Engineer: The target is a DUF6894 domain-containing protein from Microvirga: MRCYFHLVNSHETIPDDVGIEVTDLTTAKDHALQAIEDIREEAIQLGASWQGWRLDIVDPSGNILLSIPLDPPLHSVGSFWKN

The starting nanobody, numbered sequentially, is: QVQLQESGGGSVQAGGSLKLSCAASGRTFSTLSVGWFRQAPGQDREFVATISKRGKTLYADSVKGRFTISRDNAKNTGYLQMNSLKPEDTAVYYCAAFKYGIAILSPKNSYWGQGTQVTVSS

Structure prediction before any mutation:
């Protein structure tokens, strides 16, 4: 199956113009997780933020097969005490 | 900027081996993932293999067990060892380097070589 990996937020898309052929969605997810690791590492080094961004795995028709957020969920352990 | 130049392509018979090289100009090679793609006439460009800046590898199922990707950051060079070659492996092979792994292949985030021809005859 052919997959494309787009970076998207509510306003814009940074498209994957090439795509890759993979056997299944699990393999596509492995590629996506590798990219996310690199993006997060660069963001730390450059002081950049990908808040509100996600990585969309799409098929050639543009159907979203999987969407993985780049910003991690908040841990709320400390904030509960404040309430 | 990174400039990439492939070498090591050529013609071999089925069952043979070739080793492709991808020489990078630039001191940032160690901060990039490296990949190999191929394109046969009349086909879409196909992913072959990638190696992350930390050495993690991923392969297309069609080449798994036959091809090995590696990198030498001291030499700013990536490699693709191709064993047990089949006529179906005939293509132009492109080296690429990526800021964000293989998943975001826009012109701003990826660098591509010019390609090297690999021909496998039966």
């Amino acid at each position: 199956m052919r997959c494309y990996f787009h970076l998207v937020n509510s306003h814009e898309t940074i498209p994957d113009d090439v795509g890759i052929e993979v056997t299944d969605l699990t393999t596509a997810k492995d590629h996506a997780l590798q990219a996310i690791e690199d993006i997060r590492e660069e963001a730390i080094q450059l002081g950049a933020s990908w808040q509100g961004w996600r990585l969309d795995i799409v098929d050639p028709s543009g159907n979203i097969l999987l969407s993985i957020p780049l910003d991690p969920p908040l841990h709320s352990v400390g904030s509960f005490w404040k309430n | 900027q990174v400039q990439l130049q492939e070498s090591g392509g050529g013609s071999v018979q089925a069952g043979g081996s070739l080793k492709l090289s991808c020489a990078a100009s630039g001191r940032t090679f160690s901060t990039l993932s490296v990949g190999w793609f191929r394109q046969a006439p009349g086909q879409d460009r196909e992913f072959v293999a990638t190696i992350s800046k930390r050495g993690k590898t991923l392969y297309a199922d069609s080449v798994k067990g036959r091809f090995t990707i590696s990198r030498d950051n001291a030499k700013n060079t990536g490699y693709l060892q191709m064993n047990s070659l089949k006529p179906e492996d005939t293509a132009v092979y492109y080296c690429a380097a990526f800021k964000y792994g293989i998943a975001i292949l826009s012109p701003k985030n990826s660098y591509w070589g010019q390609g090297t021809q690999v021909t496998v005859s039966s």

Analyst: All structures here are predicted, and each substitution's effect is inferred from a computed interface score rather than measured.

Engineer: The first mutant carries p.Ser52Asn in the nanobody's CDR2, with p.Tyr100Gln and p.Leu105Ile in CDR3. What do the original residues touch?

Analyst: That is unknown, since the starting template has no reliable pose. The mutant ranks lower and also lacks one, so contacts offer no explanation.

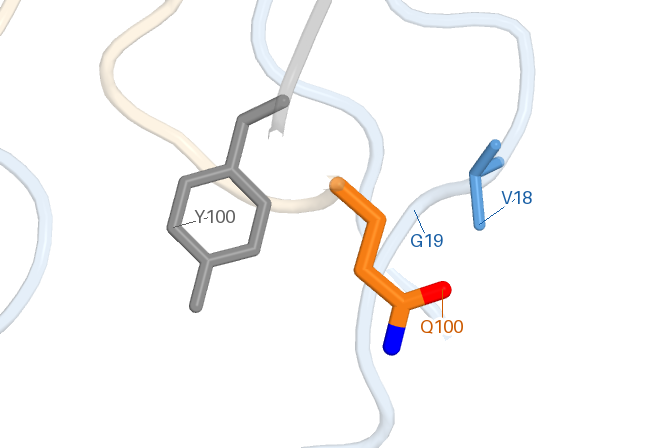
Substitution p.Tyr100Gln near target Val18 and Gly19, with the old binder overlaid on the new pose (old side chain gray, new orange, target blue). In every panel, a dashed line is a polar contact in that particular model; the text follows the consensus of the predictions, so the two can differ.

Engineer: What about p.Ser33Asn in CDR1 with p.Ser106Ala in CDR3?

Analyst: It ranks about level, and its placement remains uncertain. The template stays.

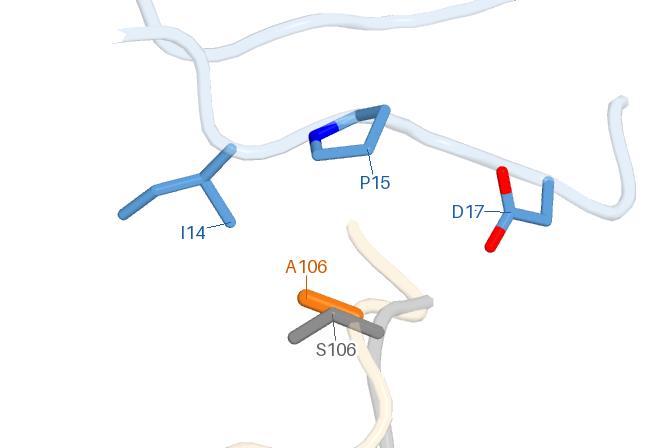
Substitution p.Ser106Ala near target Ile14, Pro15 and Asp17.

Engineer: And p.Tyr100Leu, p.Gly101Asp and p.Ser106Leu, all in CDR3?

Analyst: Together they are expected to hurt. Losing glycine could restrict the loop, but no trustworthy pose supports that guess.

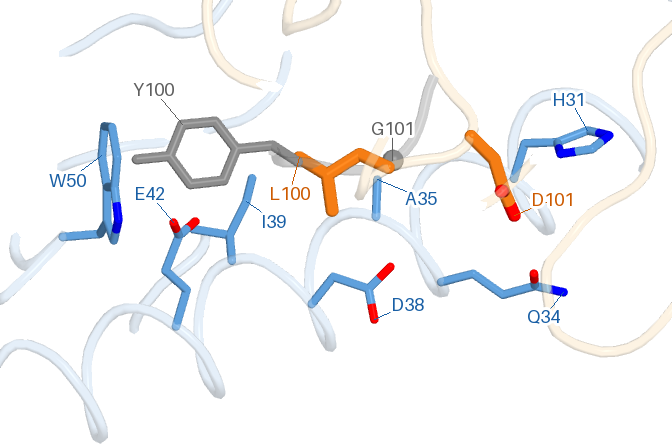
Substitutions p.Tyr100Leu and p.Gly101Asp near target Asp38, Ile39, Glu42 and Trp50.

Engineer: Suppose CDR2 takes p.Arg54Asn and p.Lys56Val.

Analyst: That is a predicted loss, with docking still unresolved. Removing two positive charges may be unfavorable against this acidic target.

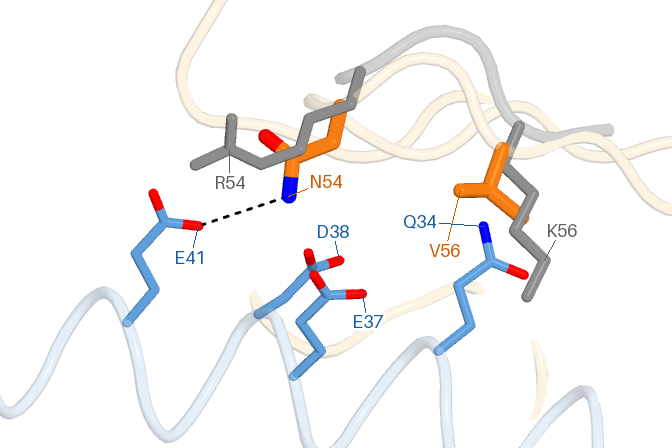
Substitutions p.Arg54Asn and p.Lys56Val near target Glu37, Asp38 and Glu41.

Engineer: How do p.Lys99Asp, p.Tyr100Leu and p.Ile104Val fare in CDR3?

Analyst: The mutant is inferior by the score. No dependable interface emerges to show why, and the starting sequence remains the template.

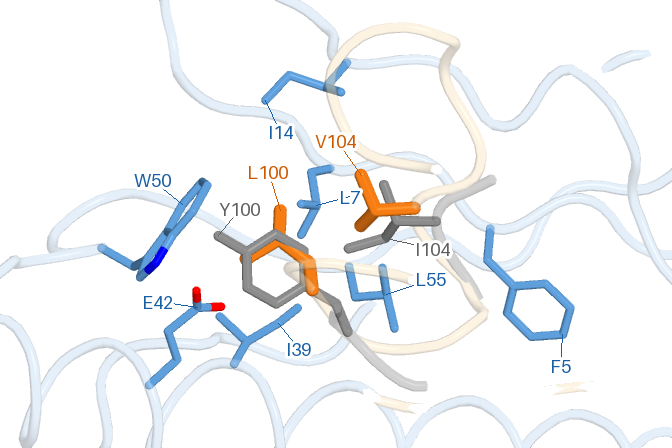
Substitutions p.Tyr100Leu and p.Ile104Val near target Leu7, Ile14 and Trp50.

Engineer: Next is p.Leu58Ile in CDR2, with p.Ala103Leu and p.Pro107Glu in CDR3.

Analyst: It ranks better and becomes the template. A credible pose appears, with Ile58 against the target's helical His31 and Gln34. Leu103 nestles between the target's strand residue Phe5 and helical His31, Ala32 and Ala35, while Glu107 finds no stable partner. Leucine plausibly fills a hydrophobic patch that alanine cannot, though no substitution is tested alone.

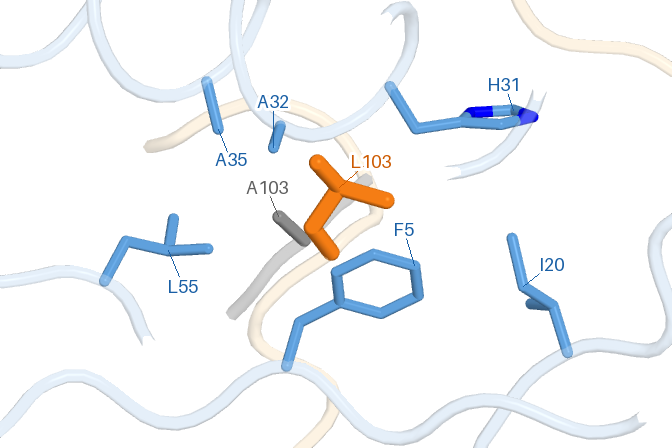
Substitution p.Ala103Leu near target Phe5, His31, Ala32 and Ala35.

Engineer: Now p.Ser52Tyr, p.Arg54Asn and p.Tyr100Val. What do they replace?

Analyst: Ser52 grazes target Gln34, and Arg54 forms salt bridges with target Glu37, Asp38 and Glu41. Tyr100 lies against target Ile39, Glu42 and Trp50, hydrogen-bonding to Glu42. The mutant ranks far lower and loses its defined pose, perhaps because both charge pairing and aromatic packing go.

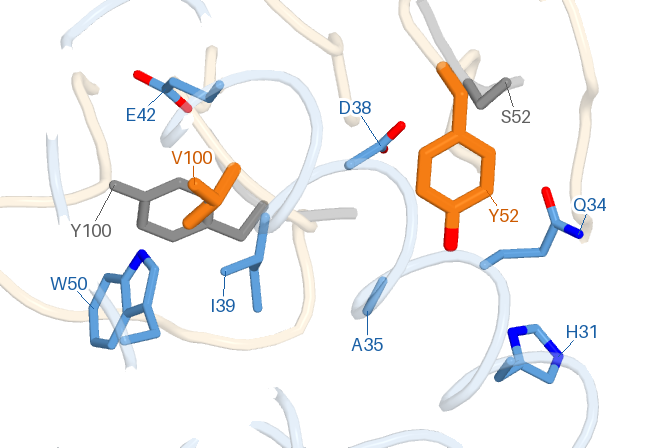
Substitutions p.Tyr100Val and p.Ser52Tyr near target Gln34, Glu42 and Trp50.

Engineer: In CDR3, Lys99 pairs with target Glu42, and Asn109 brushes target Ile14. What of p.Lys99Tyr with p.Asn109Asp?

Analyst: The ranking is essentially unchanged, so the template stays. Tyr99 only skims Glu42, and Asp109 has no lasting contact. The pose shifts, and new contacts, including a hydrogen bond from Ser52 to target Asp38, may offset those lost.

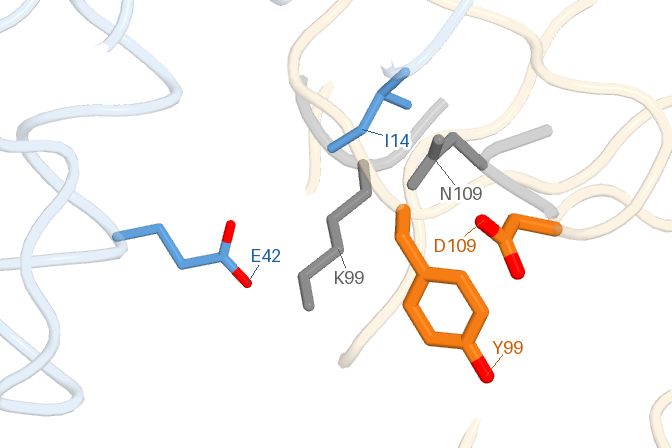
Substitutions p.Lys99Tyr and p.Asn109Asp near target Ile14 and Glu42.

Engineer: Consider p.Lys56Arg, p.Ile104Ser and p.Leu105Phe. Lys56 hardly reaches target Gln34, Ile104 rests on target Leu7, and Leu105 on target Asp16 and Val18.

Analyst: This is a large predicted gain, and the new template. Arg56 lies along target Gln34 and Asp38 and forms a salt bridge with Glu41. Ser104 keeps the Leu7 contact and hydrogen-bonds to target Phe5's backbone. Phe105 covers target Val18 and Ile20, with backbone hydrogen bonds to Asp16 and Asp17.

The pose shifts too, with Ser52 bonding to target Asp38. However, the previous mutant shows the same surrounding contact changes without benefit, so the substituted residues' own contacts are the likelier cause.

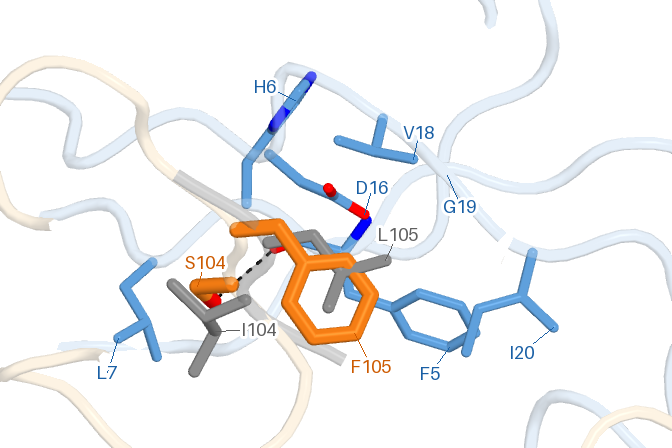
Substitutions p.Leu105Phe and p.Ile104Ser near target Phe5, Leu7, Val18 and Ile20.

Engineer: What happens with p.Ser52Arg, p.Tyr100Leu and p.Phe105Ala? Ser52 and Phe105 have those contacts, and Tyr100 now touches target Ile14 and Trp50.

Analyst: It is far inferior by the score, with no convincing pose. Two aromatic surfaces disappear, and arginine may be too bulky for serine's place.

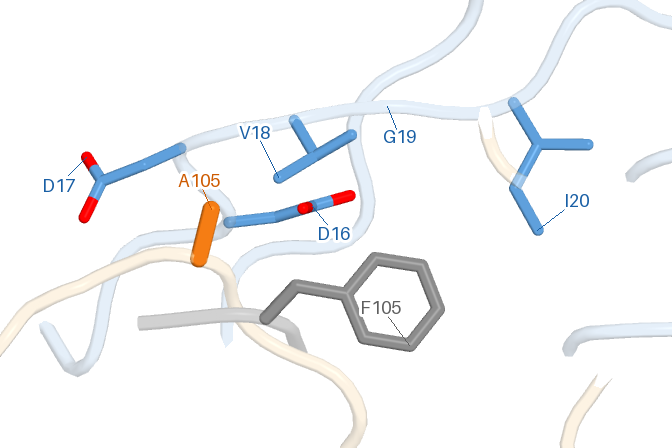
Substitution p.Phe105Ala near target Asp17, Val18 and Ile20, with the mutant overlaid on the template's pose.

Engineer: Then p.Thr31Lys, p.Ser104Gly and p.Glu107Asp? Thr31 in CDR1 has no regular partner, Ser104 meets target Phe5 and Leu7, and Glu107 lies against target Asp17, bonding through its backbone despite the like charge.

Analyst: The mutant ranks much worse. Neither Lys31 nor Gly104 holds a contact, and Asp107 keeps only the unfavorable closeness to Asp17. Losing the hydrogen bonds at 104 and 107 probably loosens CDR3's hold.

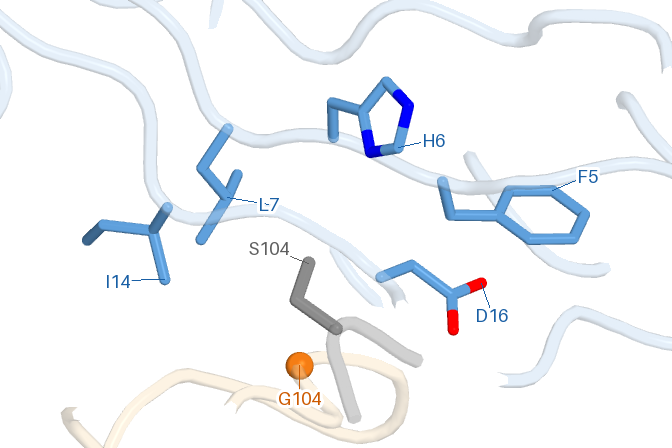
Substitution p.Ser104Gly near target Phe5, His6 and Leu7.

Engineer: And p.Thr31Arg with p.Phe98Lys in CDR3, where neither old residue steadily touches the target?

Analyst: The pair is expected to help and is carried into the template. Neither new residue makes steady contact either. Elsewhere, Ile102, Ser106 and Asn109 gain packing on target Asp38, Asp17 and Ile14, respectively, while Tyr100, Ser104 and Phe105 lose it on target Ile14, Leu7 and Val18. Long-range attraction or loop reshaping could contribute, but the contacts leave the cause open.

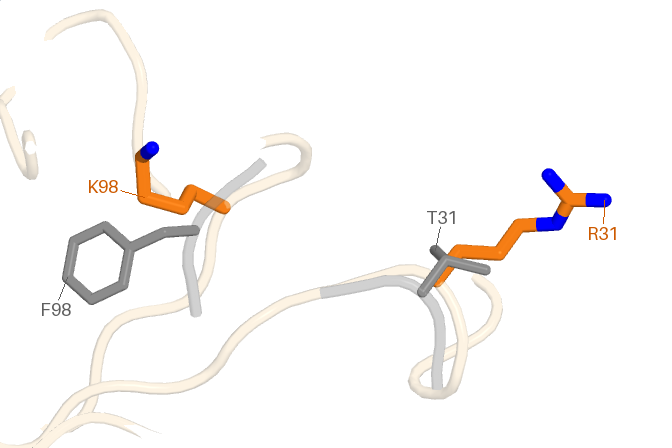
Substitutions p.Thr31Arg and p.Phe98Lys, with no target residue near enough to draw.

Engineer: Take p.Ser52Arg, p.Ser104Asp and p.Asn109Asp. The serines bond to target Asp38 and Phe5, while Asn109 touches target Ile14 and bonds to Pro15's backbone.

Analyst: The predicted loss is large, and the pose becomes unreliable. Arginine may crowd position 52, and the aspartates bring negative charge toward an acidic target loop. The earlier, level mutant also carries Asp109, but in a template where that position is hardly engaged.

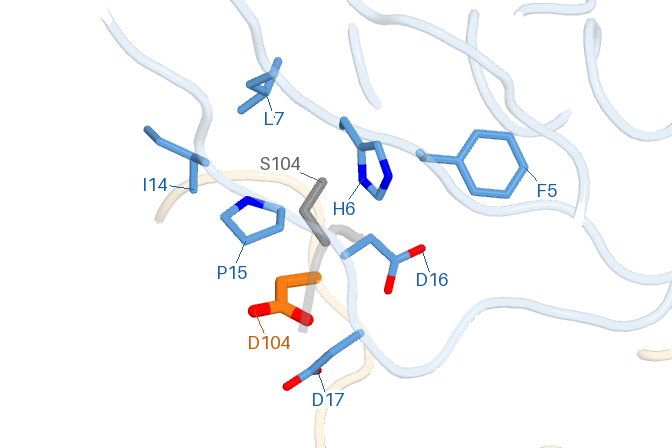
Substitution p.Ser104Asp near target Phe5, Asp16 and Asp17.

Engineer: What about p.Gly101Ile, p.Phe105Ser and p.Ser106Thr? Gly101 grazes target Asp38 and Ile39, Phe105 pairs backbones with target Asp17, and Ser106 sits against target Pro15 and Asp17.

Analyst: It ranks far lower, without a settled pose. Branched side chains at 101 and 106 may distort a closely fitted loop, and Phe105's ring may help shape it.

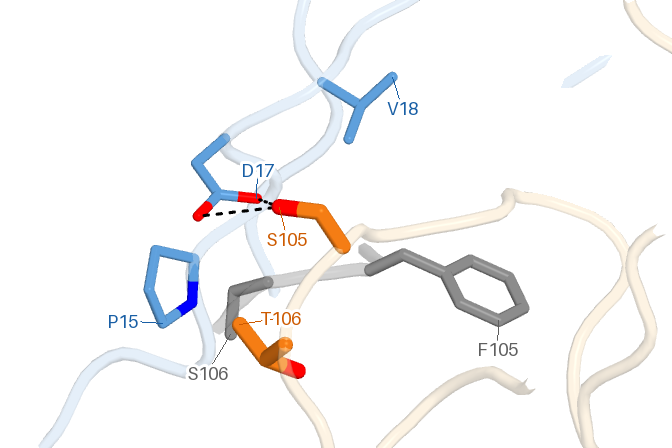
Substitutions p.Phe105Ser and p.Ser106Thr near target Pro15, Asp17 and Val18.

Engineer: How about p.Tyr59Arg, p.Ser104Met and p.Glu107Ser? Tyr59 in CDR2 brushes target His31, while Ser104 and Glu107 hydrogen-bond to target Phe5 and Asp17.

Analyst: These are expected to hurt considerably. Arg59 still brushes His31, and Ser107 keeps the backbone bond. Met104 presses against target Phe5, His6 and Leu7 without serine's hydrogen bond, while Ile102 and Asn109 lose packing on target Asp38 and Ile14. The extra bulk may displace the loop.

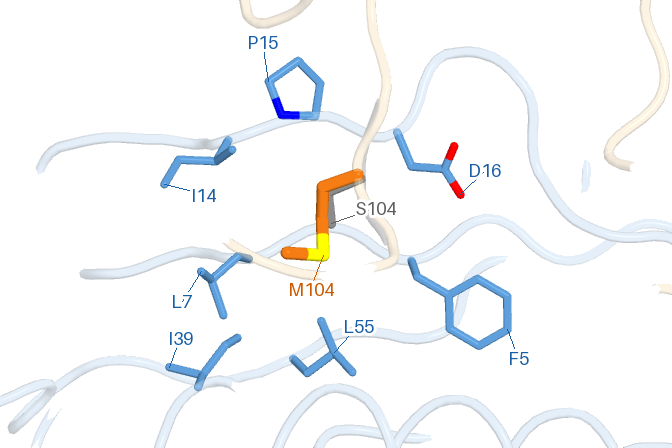
Substitution p.Ser104Met near target Phe5, Leu7 and Ile14.

Engineer: Next come p.Arg56Glu, p.Phe105Ile and p.Glu107Asp. Arg56 engages target Gln34, Asp38 and Glu41, and the other two bond to target Asp17 through their backbones.

Analyst: The mutant is much inferior by the score and cannot be placed with confidence. Reversing the charge beside the acidic helix is a likely contributor, though the CDR3 substitutions may share responsibility.

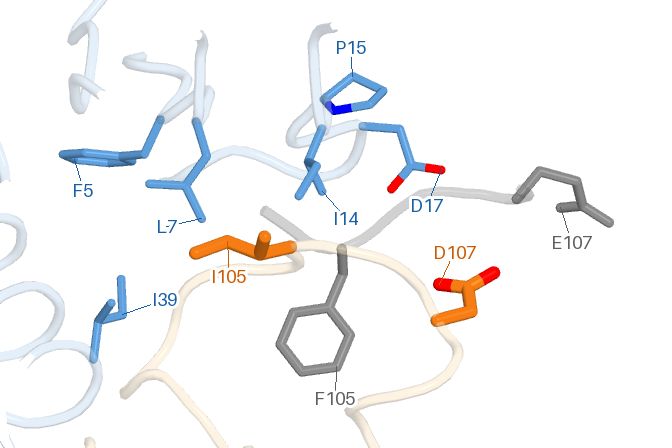
Substitutions p.Phe105Ile and p.Glu107Asp near target Pro15 and Asp17.

Engineer: And p.Leu103Arg, p.Ser106Val and p.Asn109Asp? Leu103 sits on target Phe5, His31 and Ala35, while Ser106 and Asn109 line the target's Ile14 to Asp17 stretch.

Analyst: It ranks far worse, and no reliable pose survives. Pushing a charge into the hydrophobic patch is plausibly costly, and the other substitutions may disturb the neighboring loop contacts.

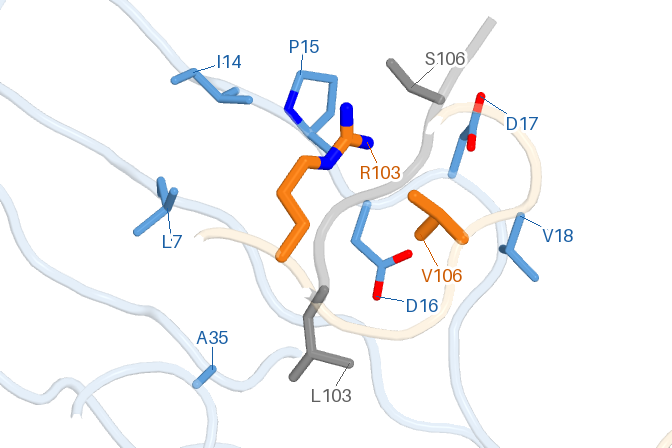
Substitutions p.Leu103Arg and p.Ser106Val near target Pro15, Asp17 and Ala35.

Engineer: Which design ranks highest overall?

Analyst: The template carrying p.Thr31Arg, p.Lys56Arg, p.Leu58Ile, p.Phe98Lys, p.Ala103Leu, p.Ile104Ser, p.Leu105Phe and p.Pro107Glu. It ranks far above the start, with a confidently predicted interface: QVQLQESGGGSVQAGGSLKLSCAASGRTFSRLSVGWFRQAPGQDREFVATISKRGRTIYADSVKGRFTISRDNAKNTGYLQMNSLKPEDTAVYYCAAKKYGILSFSEKNSYWGQGTQVTVSS

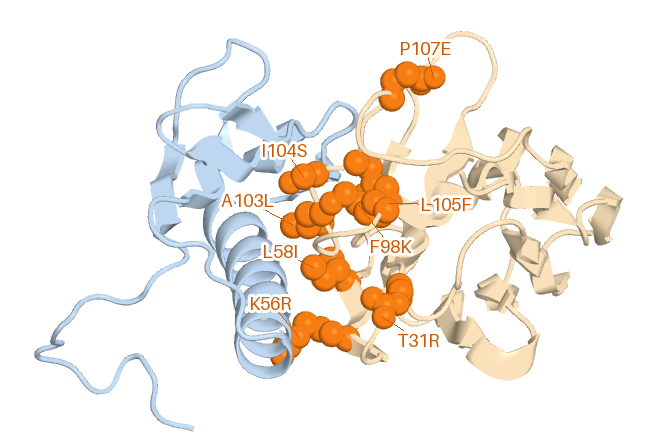
The final complex, with target pale blue, binder pale orange and side chains that differ from the start as orange spheres.

Engineer: What does this target want from a binder?

Analyst: The predictions favor a positive CDR2 facing the target's acidic helix, with Lys53 pairing with Glu42, Arg54 and Arg56 with Glu41, and a small Ser52 bonding to Asp38. They favor hydrophobic side chains at binder positions 58, 102 and especially 103, around target Phe5, His31 and Ala35, plus aromatic Tyr100 against target Trp50. Framework Phe37 and Phe47 cover target Val18 and Ile20.

Along the target's strand and loop, they favor hydrogen bonding: small, polar Ser104 to Phe5, Asn109 to Pro15, and the backbones of Phe105 and Glu107 to Asp17, with a compact Ser106 between them.

They disfavor bulk at binder positions 52 and 104, charge at 103, removal of the rings at 100 and 105, and loss of CDR2's positive charge. Since every mutant combines substitutions, each single-position preference remains an inference.